Nanobody design against an HTH deoR-type domain-containing protein

The target is an HTH deoR-type domain-containing protein from Candidatus Paracaedibacter acanthamoebae.

Target sequence: MPSNQIIKNKKAYYQHLAEASQYSLNITNWIIFFCHLILSVQLDTKDLVQFTLKKARFWTQYSDLLSPRQTKVIKRLFEAGKEGFVGGISAKKYMIIADCSKATATRDLALLVELGCLYQLEGGGRNTRYDLAI

Starting nanobody, numbered sequentially along the chain: QVQLVESGGGLVQAGGSLRLSCAASGSITRIIGTGWYRQAPGKQRELVAVITSRGTTDYADSVEGRSTISSDNAKNTVYLQLSSLKPEDTAVYYCNALQQGPYNPGDRVIYWGQGTQVTVSS

Modelled complex:
Amino acid sequence: MPSNQIIKNKKAYYQHLAEASQYSLNITNWIIFFCHLILSVQLDTKDLVQFTLKKARFWTQYSDLLSPRQTKVIKRLFEAGKEGFVGGISAKKYMIIADCSKATATRDLALLVELGCLYQLEGGGRNTRYDLAI
Amino acid sequence: QVQLVESGGGLVQAGGSLRLSCAASGSITRIIGTGWYRQAPGKQRELVAVITSRGTTDYADSVEGRSTISSDNAKNTVYLQLSSLKPEDTAVYYCNALQQGPYNPGDRVIYWGQGTQVTVSS
């Protein structure tokens, strides 16, 4: 009578299936965690490489066009890394870095925006802010 | 491609004036800025003046008050008027043009002219 053998084997089959399913889930979760970790490292590396390439491209385009004062400020913006200055750079921060008057800073910032080196951040009002156009 | 031809250089006595011209031809759409630069023997090239397509101008401290940059869009020409010339203004003067790329707004192409010699004698 094959039904009794099927019933006995059925119980053992479900135990092995449950155990394999649980062990497979644990291995699957570890594999998923490890893949996410590797992807996170690769994405961070990609971001750093992309920032480095954008910096090189920027200087290839602009190194001969900027005054020493303007170059100093742009270098400081790049030194802040891919995150840049929080909230962008203002005319006051430009004055401090470049050691120049407000009139000079305002004119330099306007020129840098028109040349495509910087862009104006939204919500400026009284405290207009700028970031690298990279 | 953009071609730039400088003219108006030459020998001038100290205190004199010159007008340099930078004529642009070729594919001159999307020019966002044009500048004048100079290089004296043994020195690095330095900015003299720049003008943007919107008319914003800027000048190096060494020539501010003695120079005027202007544009004539009908002739596709940018001028640099230099006055009260000094022997230290002796250099090769170059113009350039900064063009925005046609596909990516952030792409830039820079074109340089061959230069024109300005010599200021005392």
């Amino acid at each position: 009578m094959p039904s009794n053998q099927i019933i006995k084997n059925k119980k053992a089959y479900y135990q092995h299936l449950a155990e394999a399913s649980q062990y497979s889930l644990n291995i699957t979760n570890w594999i998923i965690f490890f893949c996410h970790l590797i992807l996170s490292v690769q994405l961070d590396t990609k971001d750093l490489v992309q920032f480095t390439l954008k910096k090189a491209r920027f200087w290839t385009q602009y190194s001969d066009l900027l005054s020493p004062r303007q170059t100093k400020v742009i270098k400081r913006l790049f030194e802040a890394g891919k995150e840049g200055f929080v909230g962008g750079i203002s005319a006051k921060k430009y004055m401090i870095i470049a050691d120049c008057s407000k009139a000079t800073a305002t004119r330099d910032l306007a020129l840098l925006v028109e040349l495509g080196c910087l862009y104006q951040l939204e919500g400026g009002g009284r405290n207009t802010r700028y970031d690298l156009a990279i | 491609q953009v071609q730039l031809v400088e003219s108006g250089g030459g020998l001038v006595q100290a205190g004199g004036s010159l007008r340099l011209s930078c004529a642009a031809s070729g594919s001159i759409t999307r020019i966002i800025g044009t500048g004048w630069y100079r290089q004296a023997p043994g020195k690095q090239r330095e900015l003299v003046a720049v003008i943007t397509s919107r008319g914003t101008t800027d000048y190096a401290d060494s020539v501010e008050g003695r120079s005027t940059i202007s544009s004539d869009n009908a002739k596709n020409t940018v001028y640099l008027q230099l006055s009260s010339l000094k022997p230290e203004d002796t250099a090769v003067y170059y113009c350039n043009a900064l063009q925005q790329g046609p596909y990516n707004p952030g792409d830039r192409v820079i074109y340089w002219g061959q230069g024109t010699q300005v010599t200021v004698s005392s």

All structures and binding effects here were predicted by computation, not measured by experiment.

The first candidate combined V50I in CDR2 with L98Y in CDR3, and it came out behind the starting design in the prediction. V50 had rested against the target's L111, and L98 against its L65 and L115. Both replacements added bulk, which may have crowded these leucines, but the model found no reliable pose to confirm it.

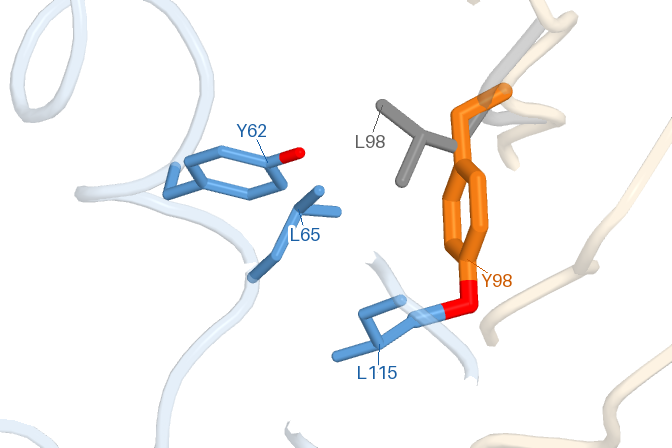
L98Y is shown with target residues Y62, L65 and L115, with the old side chain gray, the new one orange and the target's residues blue. Dashes in these pictures mark polar contacts in a single prediction; the text goes by what most predictions agree on, which may be fewer bonds.

With I32V and G33D in CDR1, the modelled interface deteriorated. I32 had packed against the target's L115, which G33 only grazed. Valine shortens that hydrophobic reach, while aspartate puts a charge beside a nonpolar side chain. Either could have left the binder's placement as uncertain as it was.

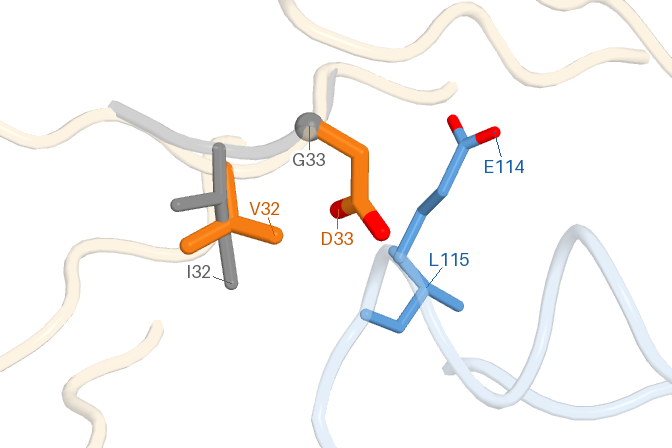
G33D and I32V are overlaid on the earlier pose with target residues E114 and L115.

Pairing I32E in CDR1 with G106A in CDR3 made the nanobody less likely to bind, by the model. No dependable complex emerged. Glutamate plausibly suited neither the target's hydrophobic L115 nor its acidic neighbor E114. G106 had only brushed the target's Q61, and the alanine's effect could not be separated out.

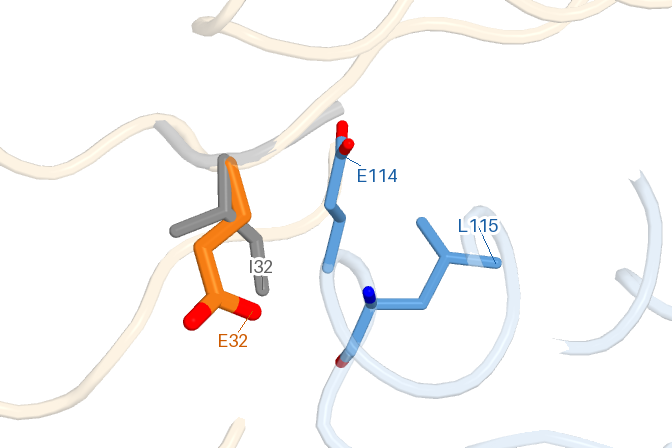
I32E is overlaid on the earlier pose with target residues E114 and L115.

The CDR2 replacements T56Y and T57W came out behind in the prediction. T56 had hydrogen-bonded to the target's E114, and T57 had made slight contact with its R107. Large rings may have fitted poorly against this helix and displaced a useful hydroxyl, although the pose was too doubtful to tell.

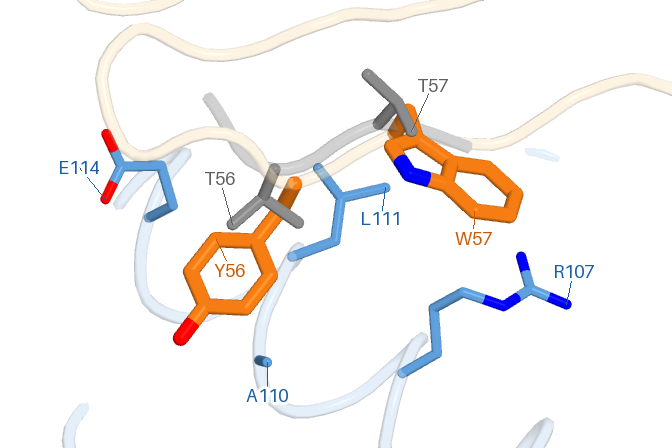
T56Y and T57W are shown with target residues R107, A110, L111 and E114.

G101D and P102R, both in CDR3, left the prediction about level. Neither position held a persistent contact before or after, which probably explains why the charges were tolerated. The binder's L98 picked up packing against the target's Y62, but the starting design remained the running best.

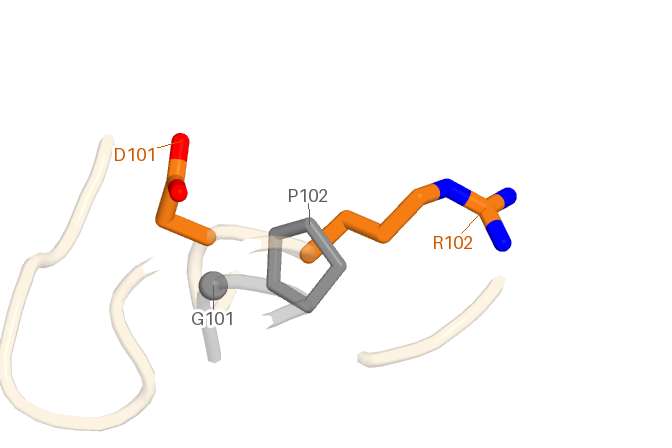
G101D and P102R are shown, with no target residue near enough to be drawn.

The modelled interface deteriorated when T56R in CDR2 accompanied R108F in CDR3. R108 had lain against the target's Q61 and Y62, hydrogen-bonding to Y62 and to the L115 backbone. A phenylalanine side chain cannot make such bonds, and arginine may have been too long to take over T56's bond to the target's E114. The model could not settle on an arrangement.

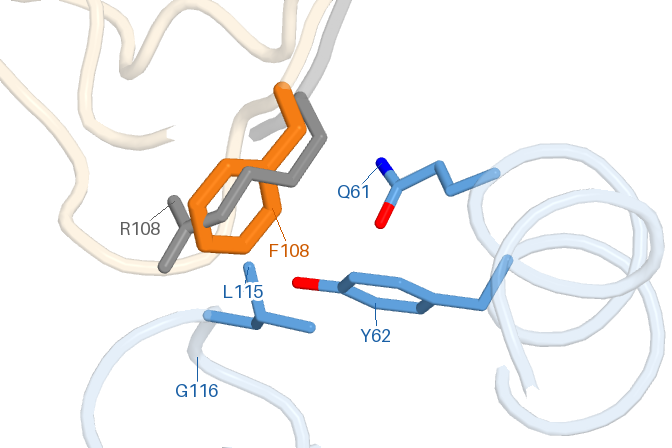
R108F is overlaid on the earlier pose with target residues Q61, Y62, L115 and G116.

R54K and T57A, both in CDR2, came out ahead in the prediction. Lysine kept a positive side chain against the target's acidic E114, and alanine still just grazed its R107. Elsewhere, the binder's T52 gained packing on L111 and L115, and L98 on Y62, while V50 lost L111 and I110 lost L65. The smaller side chains may have let the loop settle differently. Both were carried forward in the new running best.

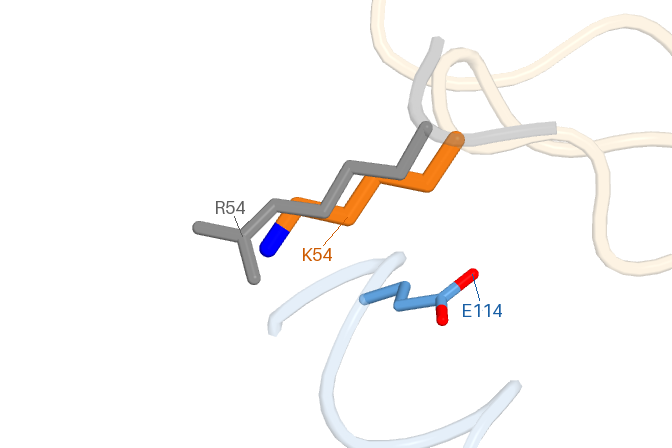
R54K is shown with target residue E114.

A candidate carrying I32V in CDR1 and R108Y in CDR3 was much less likely to bind, by the model, than that running best. It had no trustworthy pose. Valine may have reached the target's L115 less well, and a rigid tyrosine probably could not follow arginine's path along Q61 and Y62. Neither replacement was tested alone.

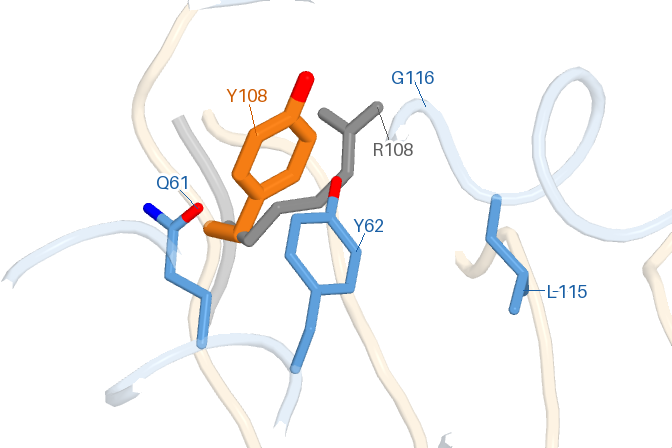
R108Y is overlaid on the earlier pose with target residues Q61, Y62, L115 and G116.

With I32L in CDR1 and G106Y in CDR3, the modelled interface improved greatly. Leucine preserved the packing against the target's L115. Where glycine had merely brushed the target's R57 and Q61, Y106 packed against A133 and I134 and hydrogen-bonded through its backbone to Q61. The binder's R108 exchanged its bond to the L115 backbone for bonds to the backbones of G116 and A133. Covering more nonpolar surface with a ring is a plausible explanation, though leucine may have contributed too. This pair joined the running best.

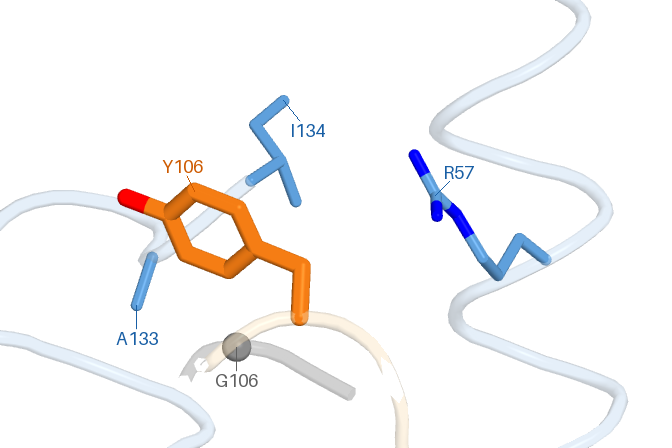
G106Y is shown with target residues R57, A133 and I134.

T52A in CDR2 together with L98S in CDR3 fell far behind in the prediction. T52 had hydrogen-bonded to the target's E114 while packing against it, L111 and L115, and L98 had rested on Y62 and L65. Alanine lacks the hydroxyl and serine offers little hydrophobic surface, so the lack of a credible pose may reflect weakened contact at both sites.

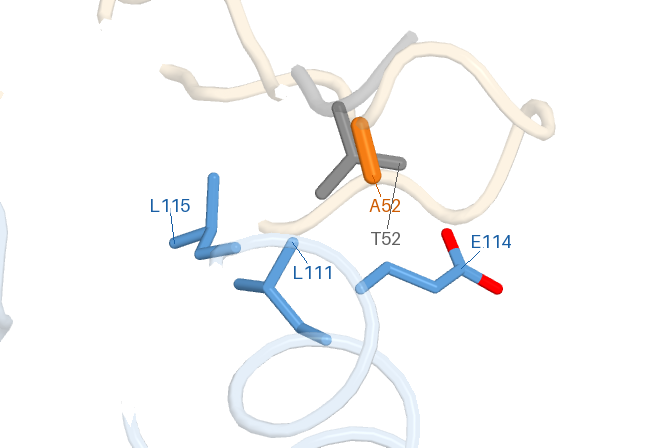
T52A is shown with target residues L111, E114 and L115.

The candidate with G33D in CDR1 and R108S in CDR3 was also far less likely to bind, by the model. Its position on the target was unresolved. Aspartate again brought charge near the target's L115, and serine was presumably too short to stretch, as R108 had, from Q61 and Y62 to the G116 and A133 backbones.

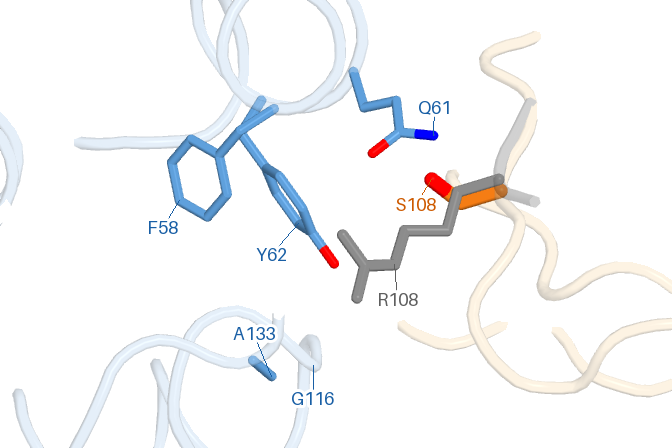
R108S is overlaid on the earlier pose with target residues F58, Q61, Y62, G116 and A133.

On combining G33F in CDR1 with N96D in CDR3, the modelled interface deteriorated sharply. G33 had sat just at the target's L115, and N96 at the edge of its D64 and L65. There may be little room for any side chain at 33, charged or aromatic, and D96 could have repelled D64. No reliable pose was available to check either idea.

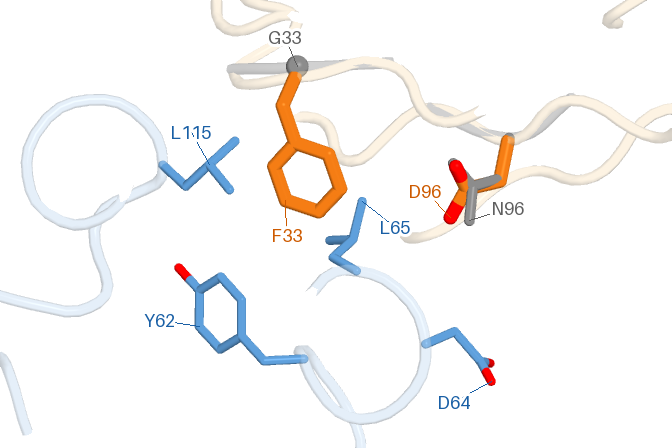
G33F and N96D are overlaid on the earlier pose with target residues Y62, D64, L65 and L115.

R30G in CDR1 and R108K in CDR3 made the nanobody more likely to bind, by the model. Position 30 had no lasting contact either way. K108 kept the packing against the target's Q61 and Y62 and bonded to Q61 through its backbone, but gave up the hydrogen bonds to Y62, G116 and A133. The binder's L98 regained contact with L115. These contacts do not readily explain the gain, though they suggest that arginine's lost bonds were dispensable. The running best took on both replacements.

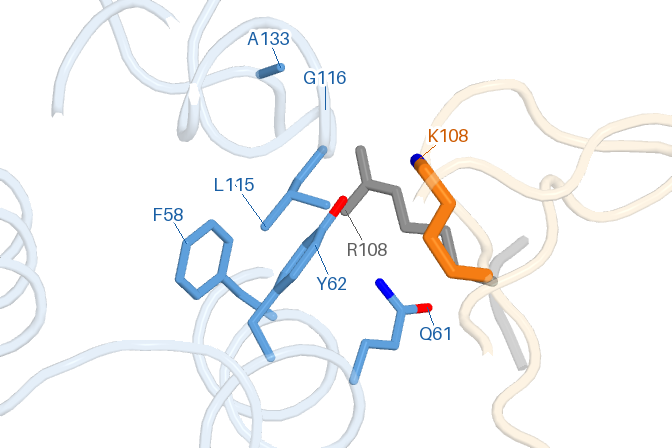
R108K is shown with target residues F58, Q61, Y62, L115, G116 and A133.

The CDR1 pair L32F and G35Y came out far behind in the prediction. F32 still packed against the target's L115, and Y35 pressed on L65 and L115, where glycine had only skimmed L65. The binder's I110 also reached L65. However, D58 lost its hydrogen bond to the target's Q70, K108 its packing on Q61, and W112 its packing on D64. The added rings may have wedged the surfaces apart, gaining local contact at the expense of the wider fit.

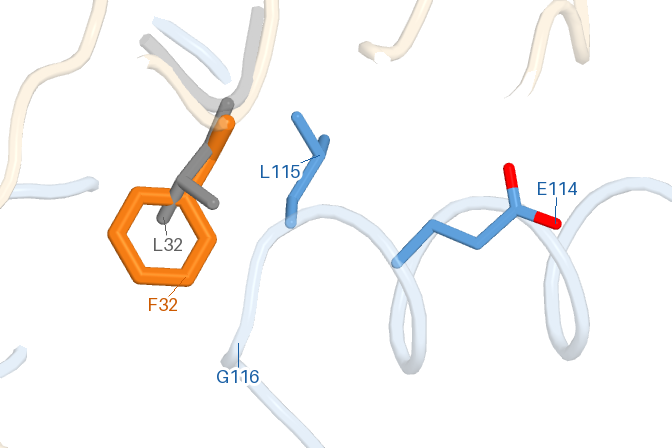
L32F is shown with target residues E114, L115 and G116.

With K108H and I110D in CDR3, the modelled interface deteriorated severely, and no convincing complex formed. K108 had lain along the target's Q61 and Y62, and I110 against Q61. Histidine is shorter than lysine and mostly neutral, and aspartate trades a hydrophobic side chain for a charge, so both may have undermined that packing.

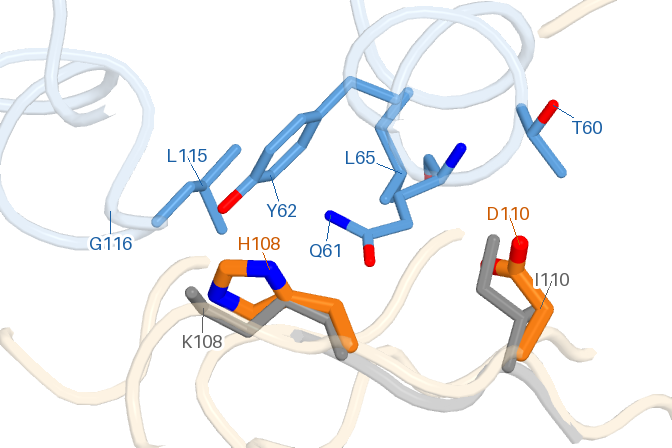
K108H and I110D are overlaid on the earlier pose with target residues T60, Q61, Y62, L65, L115 and G116.

The best design overall carried R30G, I32L, R54K, T57A, G106Y and R108K. It came out far ahead of the start in the prediction, with a confidently modelled interface.

Final sequence: QVQLVESGGGLVQAGGSLRLSCAASGSITGILGTGWYRQAPGKQRELVAVITSKGTADYADSVEGRSTISSDNAKNTVYLQLSSLKPEDTAVYYCNALQQGPYNPYDKVIYWGQGTQVTVSS

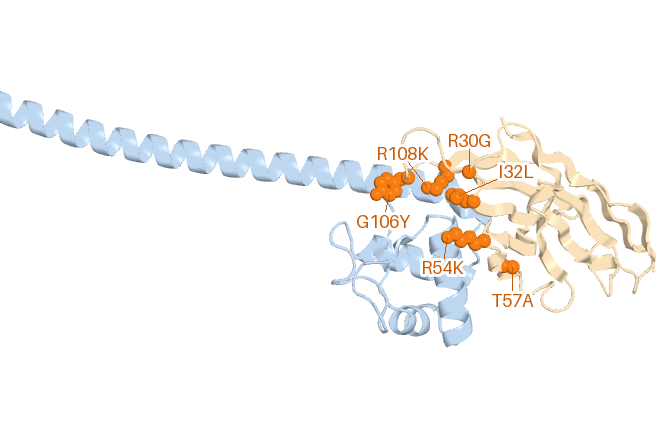
The whole final complex is shown with the target pale blue, the binder pale orange and the side chains that differ from the start as orange spheres.

For this target, the predictions favor moderately sized aliphatic side chains on its hydrophobic patch: binder L32 against L115, and L98 against Y62, L65 and L115. Around the target's E114, they favor small hydrogen-bonding side chains at 52 and 56, with lysine at 54. In CDR3, they favor tyrosine at 106 against A133 and I134, a long, flexible, positive side chain at 108 along Q61 and Y62, and isoleucine at 110 beside Q61.

The final model also relied on positions that were never varied. Binder Y37 and W112 packed against the target's D64, and R45 formed a salt bridge with it. Binder D107 paired with R57, while D58 paired with R69 and hydrogen-bonded to Q70, despite lying near the target's like-charged D108.

The predictions argue against acidic side chains at 32, 33 and 110, extra bulk at the glycines 33 and 35 or at 56, rings at 32, 98 and 108, and trimming 32, 52 or 98 to smaller side chains or 108 to serine. Because every replacement was tested with a partner, these preferences remain inferences about individual positions.